# Side-chain chemistry of a minibinder against a Tat signal sequence domain protein

A protein surface that places carboxylates beside aromatic rings poses a chemical problem: a binder must cover the nonpolar patches without stripping water from polar groups and leaving them unpaired. The site considered here, on the Tat (twin-arginine translocation) pathway signal sequence domain protein from the Brucella/Ochrobactrum group, spreads this mixture across helices, strands and loops.

Target sequence: MADSDNSTTLPFVTRRKILTGTAIALGALTFDAFANDTIEIEGSSDPVLALWRQWQETHLLMESHVRKAQSLEQQLAETLDYPCAKIELSDGEWVTAYSLTAIREIFDGVPNERAACSRAETEFAANQLRWDEADRAIGYSATVKAEHEAADRAANILDIMATTSSTSLAGVEAKLDAALREGSVWDDCSEFPWPQIRSALNDIIRLKQYQASGAPS

Starting minibinder, 71 residues: MIRRVEITDEELKEALDKAFEENDEPTFEDVVDQLSTKPGEVVSGIDPRKVIDALYAESRKRGKFVGKNLR

Here is the predicted structure of the unmutated complex.
């Protein structure tokens, strides 16, 4: 596999200095070409930073909904048990079925079990109704819907960031930060391409801080 | 002849894998259905909290949502 992404090497933000005089010409083996053409570091007008702030707000909202939904589902399960039907088996033992599929499998292929199967399905439906009413009361399903809506919005913003050119180093940092934080919610990010992207982010943060301190790149 | 089966961590993992393969937004019911895949078997001793915690952990790992339980 010889396919490599020959990424374009991006030049550092450098100040181009124009040194004049004959002494400068003798020493011109060093850094030169100063001009007022520095790339904006903090990016107060960078459209990517505005997108990143919207993304971050939405991303954090989505995460809060995930945690709340899990908590509410656990609360329902502790209060009401999951909807189920309790079925007495032919040996006198009782089992709990948590799905219509399980109920039907218990009774499958046995003549004269239709009434018992119907009673179990009716019990399941009644328990489902109690769950749905408690769900509505505490807002579990509404929270799940809010989670999906926030996740969709965050993903859309991330897509827009990907196609918006950054005008600052802070905007480049924001793109990498959002990609890594979004990825880390759904992945441990221990494998390609995540360590490579994280390394680039760390480099940009270091170089940005170095530039802001006035030290040479 | 119904057999009662306690859930091992391995069985839960396999049920989660199948639930996410077959459903975009699996629910608690979808996971339990994968545990009861053979005629005559009913999973007993299900700890709903353990299953829900595992479902949400797997959802986060896969980048998929958990479905609404029992609509």
């Amino acid at each position: 596999m010889a396919d490599s992404d020959n990424s374009t090497t991006l030049p550092f933000v450098t100040r181009r200095k124009i040194l004049t005089g004959t002494a400068i010409a003798l020493g011109a083996l060093t850094f030169d070409a100063f001009a007022n053409d520095t790339i904006e570091i903090e990016g107060s007008s960078d459209p990517v930073l505005a997108l990143w702030r919207q993304w971050q707000e939405t991303h954090l909202l989505m995460e809060s909904h995930v945690r709340k939904a899990q908590s509410l589902e656990q609360q329902l399960a502790e209060t009401l048990d999951y909807p189920c039907a309790k079925i007495e088996l032919s040996d006198g033992e009782w089992v709990t079925a948590y799905s219509l599929t399980a109920i039907r499998e218990i009774f499958d292929g046995v003549p004269n079990e239709r009434a018992a199967c119907s009673r179990a399905e009716t019990e399941f439906a009644a328990n489902q109704l109690r769950w749905d009413e408690a769900d509505r009361a505490i807002g579990y399903s509404a929270t799940v819907k809010a989670e999906h809506e926030a996740a969709d919005r965050a993903a859309n913003i991330l897509d827009i960031m990907a196609t918006t050119s950054s005008t600052s180093l802070a905007g480049v940092e924001a793109k990498l930060d959002a990609a890594l934080r979004e990825g880390s919610v759904w992945d441990d990010c221990s494998e390609f391409p995540w360590p490579q992207i994280r390394s680039a982010l760390n480099d940009i943060i270091r170089l940005k801080q170095y530039q802001a301190s006035g030290a040479p790149s | 002849m119904i057999r009662r089966v306690e859930i091992t961590d391995e069985e839960l993992k396999e049920a989660l894998d199948k639930a996410f393969e077959e459903n975009d937004e699996p629910t608690f019911e979808d996971v339990v259905d994968q545990l009861s895949t053979k005629p005559g078997e009913v999973v007993s001793g299900i700890d709903p909290r353990k299953v829900i915690d595992a479902l949400y952990a797997e959802s986060r790992k896969r980048g998929k949502f958990v479905g609404k339980n029992l609509r």

All structures and binding outcomes here are computed predictions, not measurements.

In the starting model, the binder's second helix lies against target Y82, Y98 and S99, while its strands meet L89, V95 and I106. Its third helix faces target Q70, E73 and Y82, and its terminal loop reaches the target helix bearing V144, E147 and H148.

## 1. Y56R and K68Q

The Y56R/K68Q variant is predicted to bind about as tightly as the starting design. In the binder's third helix, Y56 rests against target Q70 and hydrogen bonds to E73. Arginine keeps the Q70 contact and forms salt bridges with target E73 and E147. In the binder's loop, Q68 gives up the lysine's packing against target S141 and V144.

The pose shifts, binder N69 loses its hydrogen bonds, and binder D53 approaches the like-charged target E73. These costs may offset the new salt bridges. Neither edit is kept.

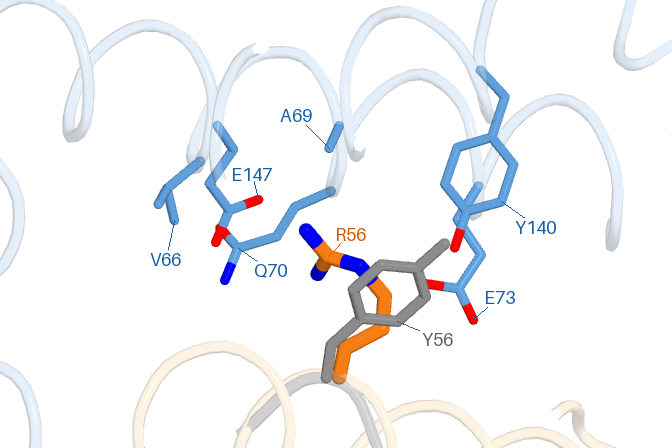
Y56R near target Q70, E73 and E147, with the old binder laid onto the new pose (old side chain gray, new orange, target residues blue). Only one of the repeated predictions is pictured each time, with dashes for its possible hydrogen bonds; the text follows the consensus of the predictions, so the two can differ.

## 2. E29M and F65L

Given E29M and F65L, the variant is expected to fall short of the starting design. Binder E29, in the second helix, originally contacts target S99, and loop residue F65 covers target E147, H148 and A151. Leucine may cover that helical surface less well than a broad ring, but the variant has no reliable pose and the edits cannot be separated. Both are dropped.

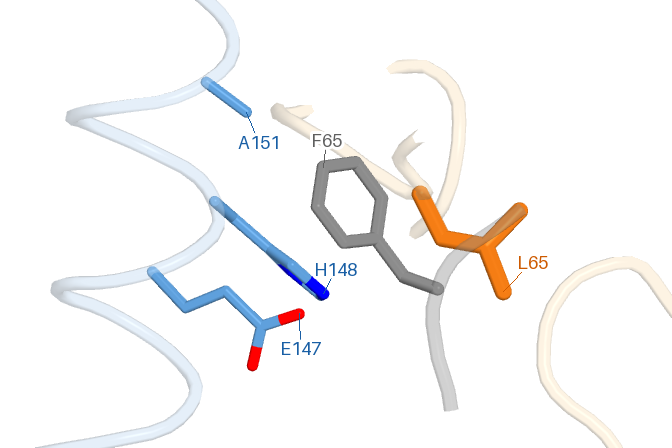
F65L, laid onto the earlier pose, beside target E147, H148 and A151.

## 3. F28W and S36R

Following F28W and S36R, the modelled complex is far less stable, so the starting design stands. Both positions belong to the binder's second helix, where F28 lies against target Y82 and Y98 and S36 only grazes target E105. The larger replacements could crowd this face, although the variant cannot be placed well enough to tell.

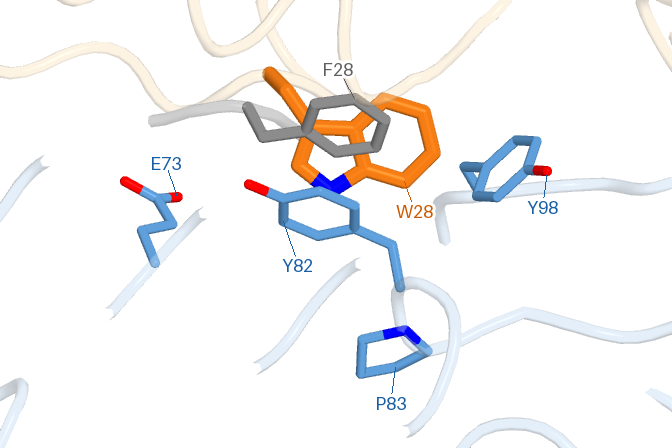
F28W, laid onto the earlier pose, among target Y82, P83 and Y98.

## 4. V43L and R60W

The predicted effect of V43L and R60W is to weaken binding greatly, and neither is retained. Binder V43, in the second strand, has no persistent target contact, while R60, in the third helix, lightly brushes target V66, Q70 and V185 to D187. These sparse contacts do not explain the loss, and the variant's placement is uncertain.

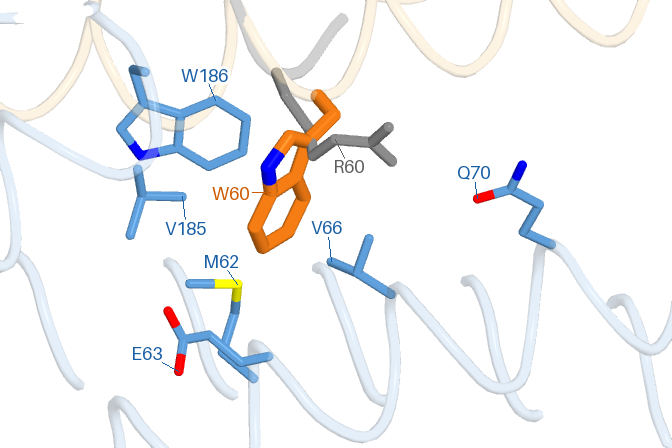
R60W, laid onto the earlier pose, near target E63, V66, V185 and W186.

## 5. Y56L and R60E

The Y56L/R60E variant is predicted to bind much less tightly than the starting design and is set aside. Leucine cannot reproduce the hydrogen bond from binder Y56 to target E73, and glutamate reverses the charge at position 60, near target D187. Either change could be costly, but no dependable pose is available to distinguish them.

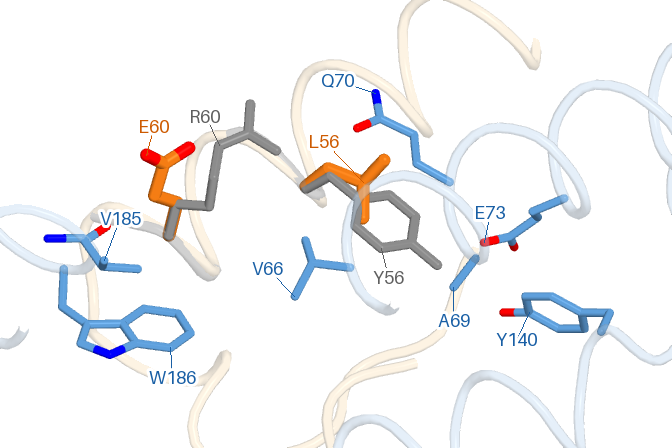
R60E and Y56L, laid onto the earlier pose, facing target V66, Q70, E73 and W186.

## 6. Y56M and R62V

With Y56M and R62V, the variant is expected to fall far below the starting design, which remains the best design so far. Methionine lacks the tyrosine's ring and its hydroxyl for target E73, while valine replaces a binder arginine that scarcely reaches target W186. Valine is also a poorer helix former, so either edit may contribute. The new contacts are unresolved.

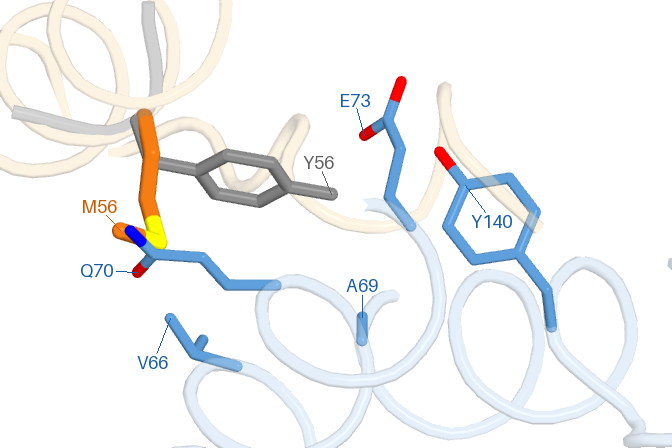
Y56M, laid onto the earlier pose, beside target Q70, E73 and Y140.

## 7. G63I and R71V

After G63I and R71V, the complex is computed to be less stable, and both edits are discarded. These binder loop positions are peripheral, with G63 skimming target W186 and R71 skimming target Q128. Isoleucine may exclude a backbone conformation open to glycine, but the old contacts offer no explanation and the variant has no trustworthy pose.

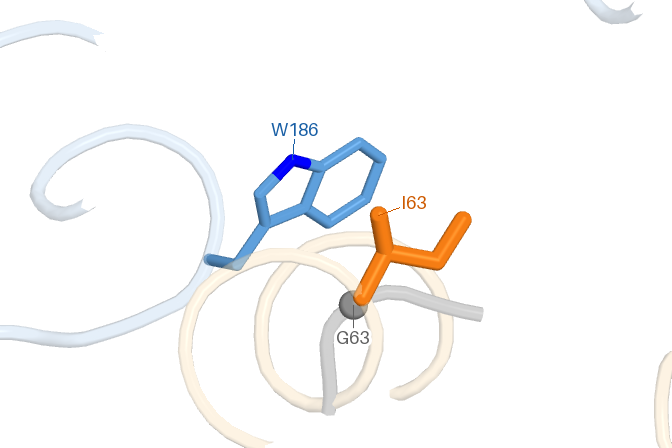
G63I, laid onto the earlier pose, next to target W186.

## 8. F28L

F28L leaves predicted binding about as it is. The smaller side chain still meets target Y82 but no longer reaches Y98, and binder Y56 and N69 lose their hydrogen bonds to the target. This tolerance suggests that position 28 does not require an aromatic ring, though the contacts do not show why the losses cost so little. F28 is retained.

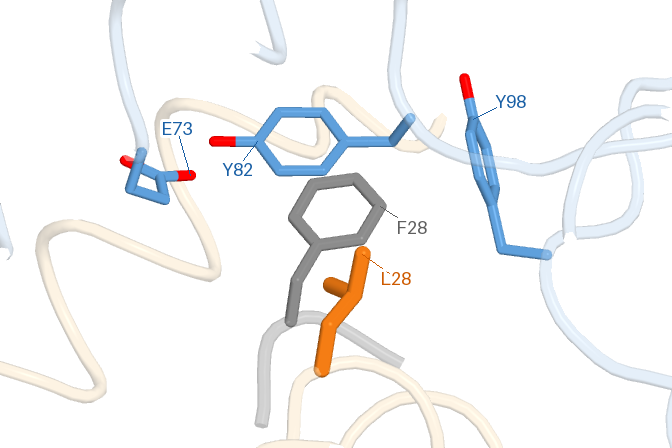
F28L with target E73, Y82 and Y98.

## 9. N69V

The N69V variant is predicted to bind more tightly than the starting design. In the binder's terminal loop, N69 contacts target E73 and Y82, with a hydrogen bond to E73 and a backbone hydrogen bond to W131. V69 still lies against E73 but makes its backbone hydrogen bond with target Y140.

Binder R49 now forms a salt bridge with target E73 and a hydrogen bond to Y82, while binder F28 leaves Y82. Removing the amide plausibly frees the carboxylate for a charged partner, so the benefit may be partly indirect. N69V is carried forward.

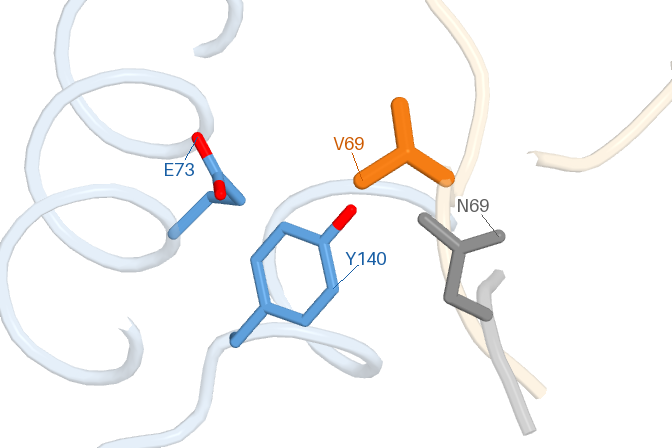
N69V near target E73 and Y140, with the old binder laid onto the new pose.

## 10. S36Q and G67P

Given S36Q and G67P, the variant is expected to surpass the N69V design. Where binder S36 hardly reaches the target, the longer glutamine hydrogen bonds to the backbone of target T96 and Y98 and rests against A102. In the binder's loop, P67 replaces a loosely contacting glycine and makes a backbone hydrogen bond with target Y140.

The pose shifts, bringing binder T37 onto target T101 and A102, while the losses include the salt bridge from binder R4 to target E93. Glutamine's reach and proline's rigidity could both help, and the edits are carried forward together.

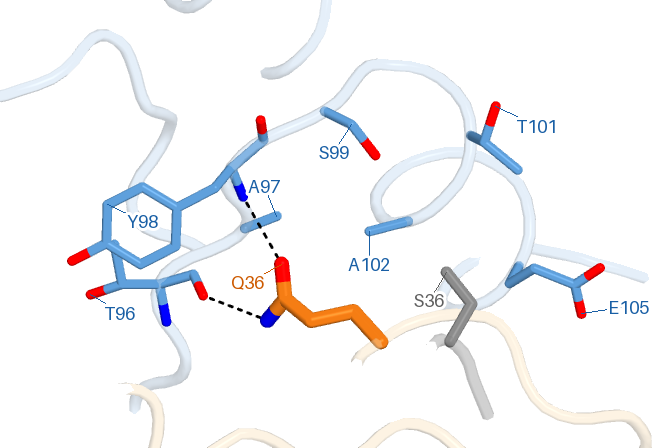
S36Q beside target T96, Y98 and A102.

## 11. I52R

Following I52R, the modelled complex is far less stable than that of the best design so far. Binder I52, in the third helix, now has only marginal contact with target E73 and Y82. Arginine forms a salt bridge with E73, but binder R49 loses its bonds to E73 and Y82, and binder Y56 stops packing against E73. The new cation appears to displace better-placed partners of the same carboxylate. I52 stays.

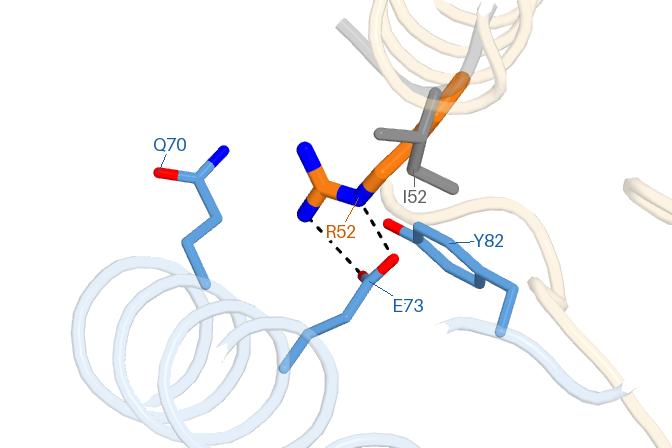
I52R among target Q70, E73 and Y82.

## 12. R49L

What R49L does to predicted binding is weaken it sharply. Leucine at this third-helix position packs against target A77 and Y82, replacing the salt bridge to E73 and the hydrogen bond to Y82. As the pose shifts, binder Y56 leaves target Q70 and E73, and binder D53 moves close to E73. Nonpolar contact seems a poor substitute for pairing this charge, and R49 is kept.

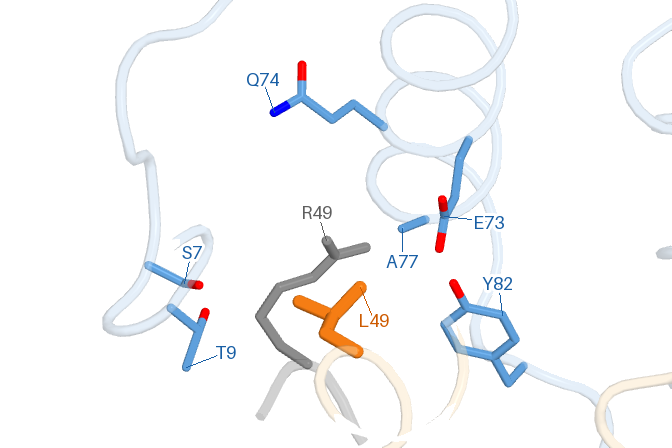
R49L near target E73, A77 and Y82.

## 13. R49P and V69A

The R49P/V69A variant is predicted to bind far less tightly than the best design so far and is not kept. Proline removes the arginine that pairs with target E73 and may disturb the binder's helix. Alanine shortens binder V69, which by now sits against target Y82, W131 and Y140. The previous step suggests that losing arginine could suffice, but the pose is uncertain and alanine's share is unknown.

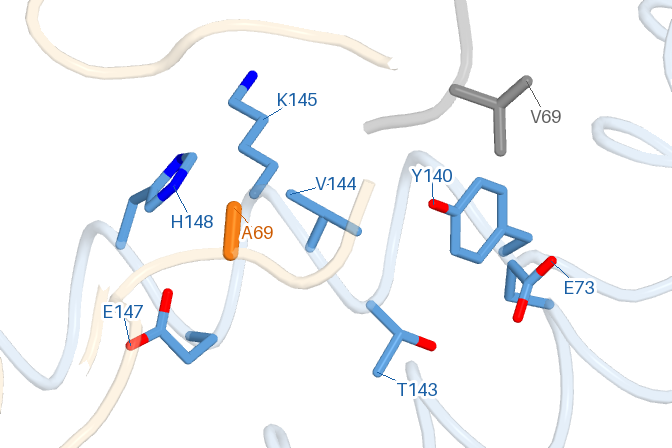
V69A, laid onto the earlier pose, near target E73, Y140 and V144.

## 14. E25P and V66L

With E25P and V66L, the variant is expected to outperform the best design so far. Both are binder loop positions. Valine contacts target V66, A69 and E147, whereas the longer leucine meets target V66, Q70 and E147 and adds backbone hydrogen bonds with E147 and H148. Nearby, binder F65 gains contact with target D152 and binder K68 hydrogen bonds to target S141, although binder P67 loses its bond to Y140.

Binder E25 only brushes target H148, and P25 has no stable contact. Better seating of the terminal loop is a plausible explanation, but an indirect effect of proline cannot be excluded. Both edits are carried forward.

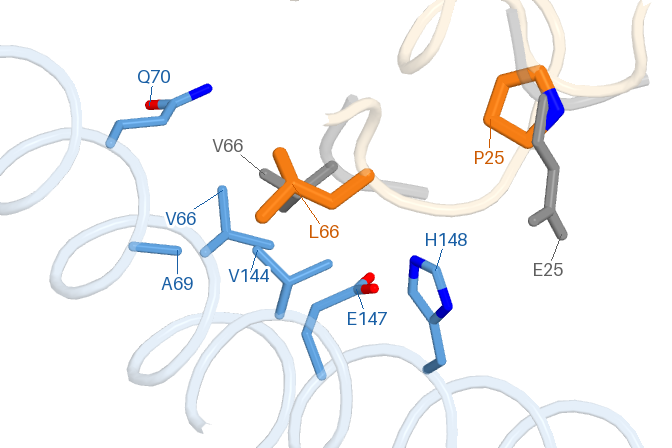
Binder edits V66L and E25P with target V66, Q70, E147 and H148.

## 15. I52A and Y56L

After I52A and Y56L, the complex is computed to be less stable. Beforehand, binder I52 is marginal to the interface, while Y56 lies against target Q70 and E73 and hydrogen bonds to the latter. The variant adopts a different pose, with A52 on target L10 and Y98 and L56 on target V95 and I106. The smaller side chains may no longer hold the third helix at its site. Neither edit is retained.

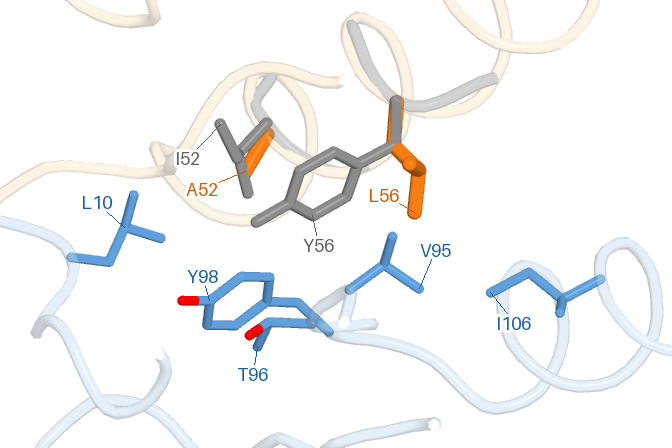
Y56L and I52A near target L10, V95, Y98 and I106, with the old binder laid onto the new pose.

## 16. D33N and Q36I

The predicted effect of D33N and Q36I is a large weakening of binding. In the binder's second helix, N33 preserves the aspartate's hydrogen bond to target S99 and its contact with T101. I36 touches target T101 and A102, but its side chain cannot make glutamine's hydrogen bonds to the backbone of T96 and Y98. Binder T37 and F28 also lose packing. The missing glutamine is the likelier cause, though the lost charge at position 33 may contribute. Both edits are dropped.

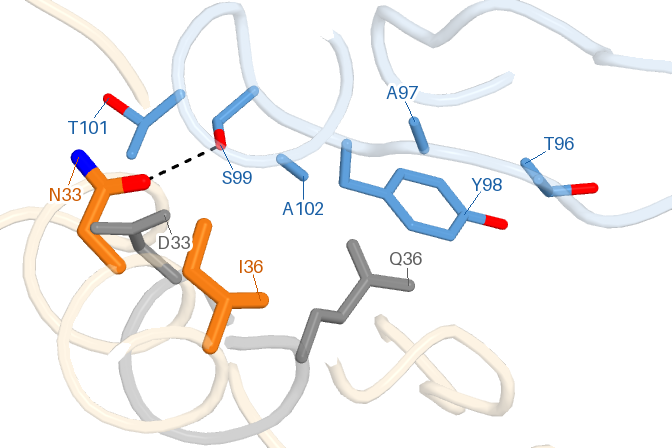
Q36I and D33N beside target T96, Y98, S99, T101 and A102.

## The resulting design and the requirements of the site

The best design overall comes from step 14. It carries E25P, S36Q, V66L, G67P and N69V, has a confidently modelled interface, and is predicted to bind far better than the start.

Final sequence: MIRRVEITDEELKEALDKAFEENDPPTFEDVVDQLQTKPGEVVSGIDPRKVIDALYAESRKRGKFLPKVLR

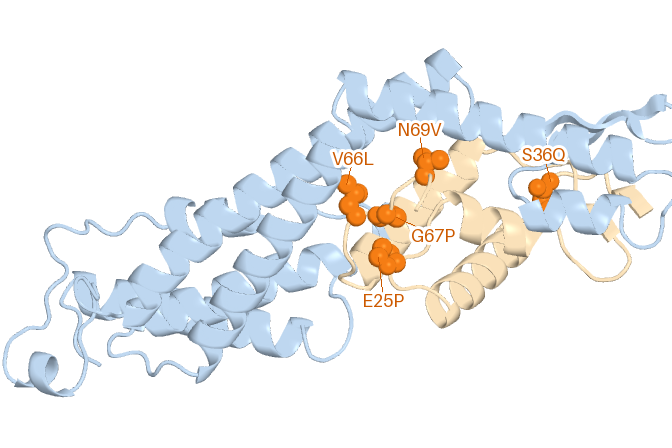
The whole final complex, with the target pale blue, the binder pale orange and the side chains that differ from the start as orange spheres.

The predictions favor a binder that pairs target E73 with an arginine at position 49, which also hydrogen bonds to target Y82. Binder position 56 appears to suit a large hydrogen-bond donor: tyrosine is retained and arginine tolerated, whereas leucine and methionine occur only in poorer variants, always alongside other edits. On the binder's second helix, the favored arrangement has glutamine at 36 reaching the target backbone and phenylalanine or leucine at 28 beside target Y82. In the terminal loop, it has valine at 69, accompanied by F65, L66 and P67, whose individual contributions are not isolated.

The predictions argue against a competing arginine at binder position 52 and against replacing the polar partners of target E73 or the T96 to Y98 backbone with nonpolar side chains. Hydrophobic packing is favored where it leaves those groups paired.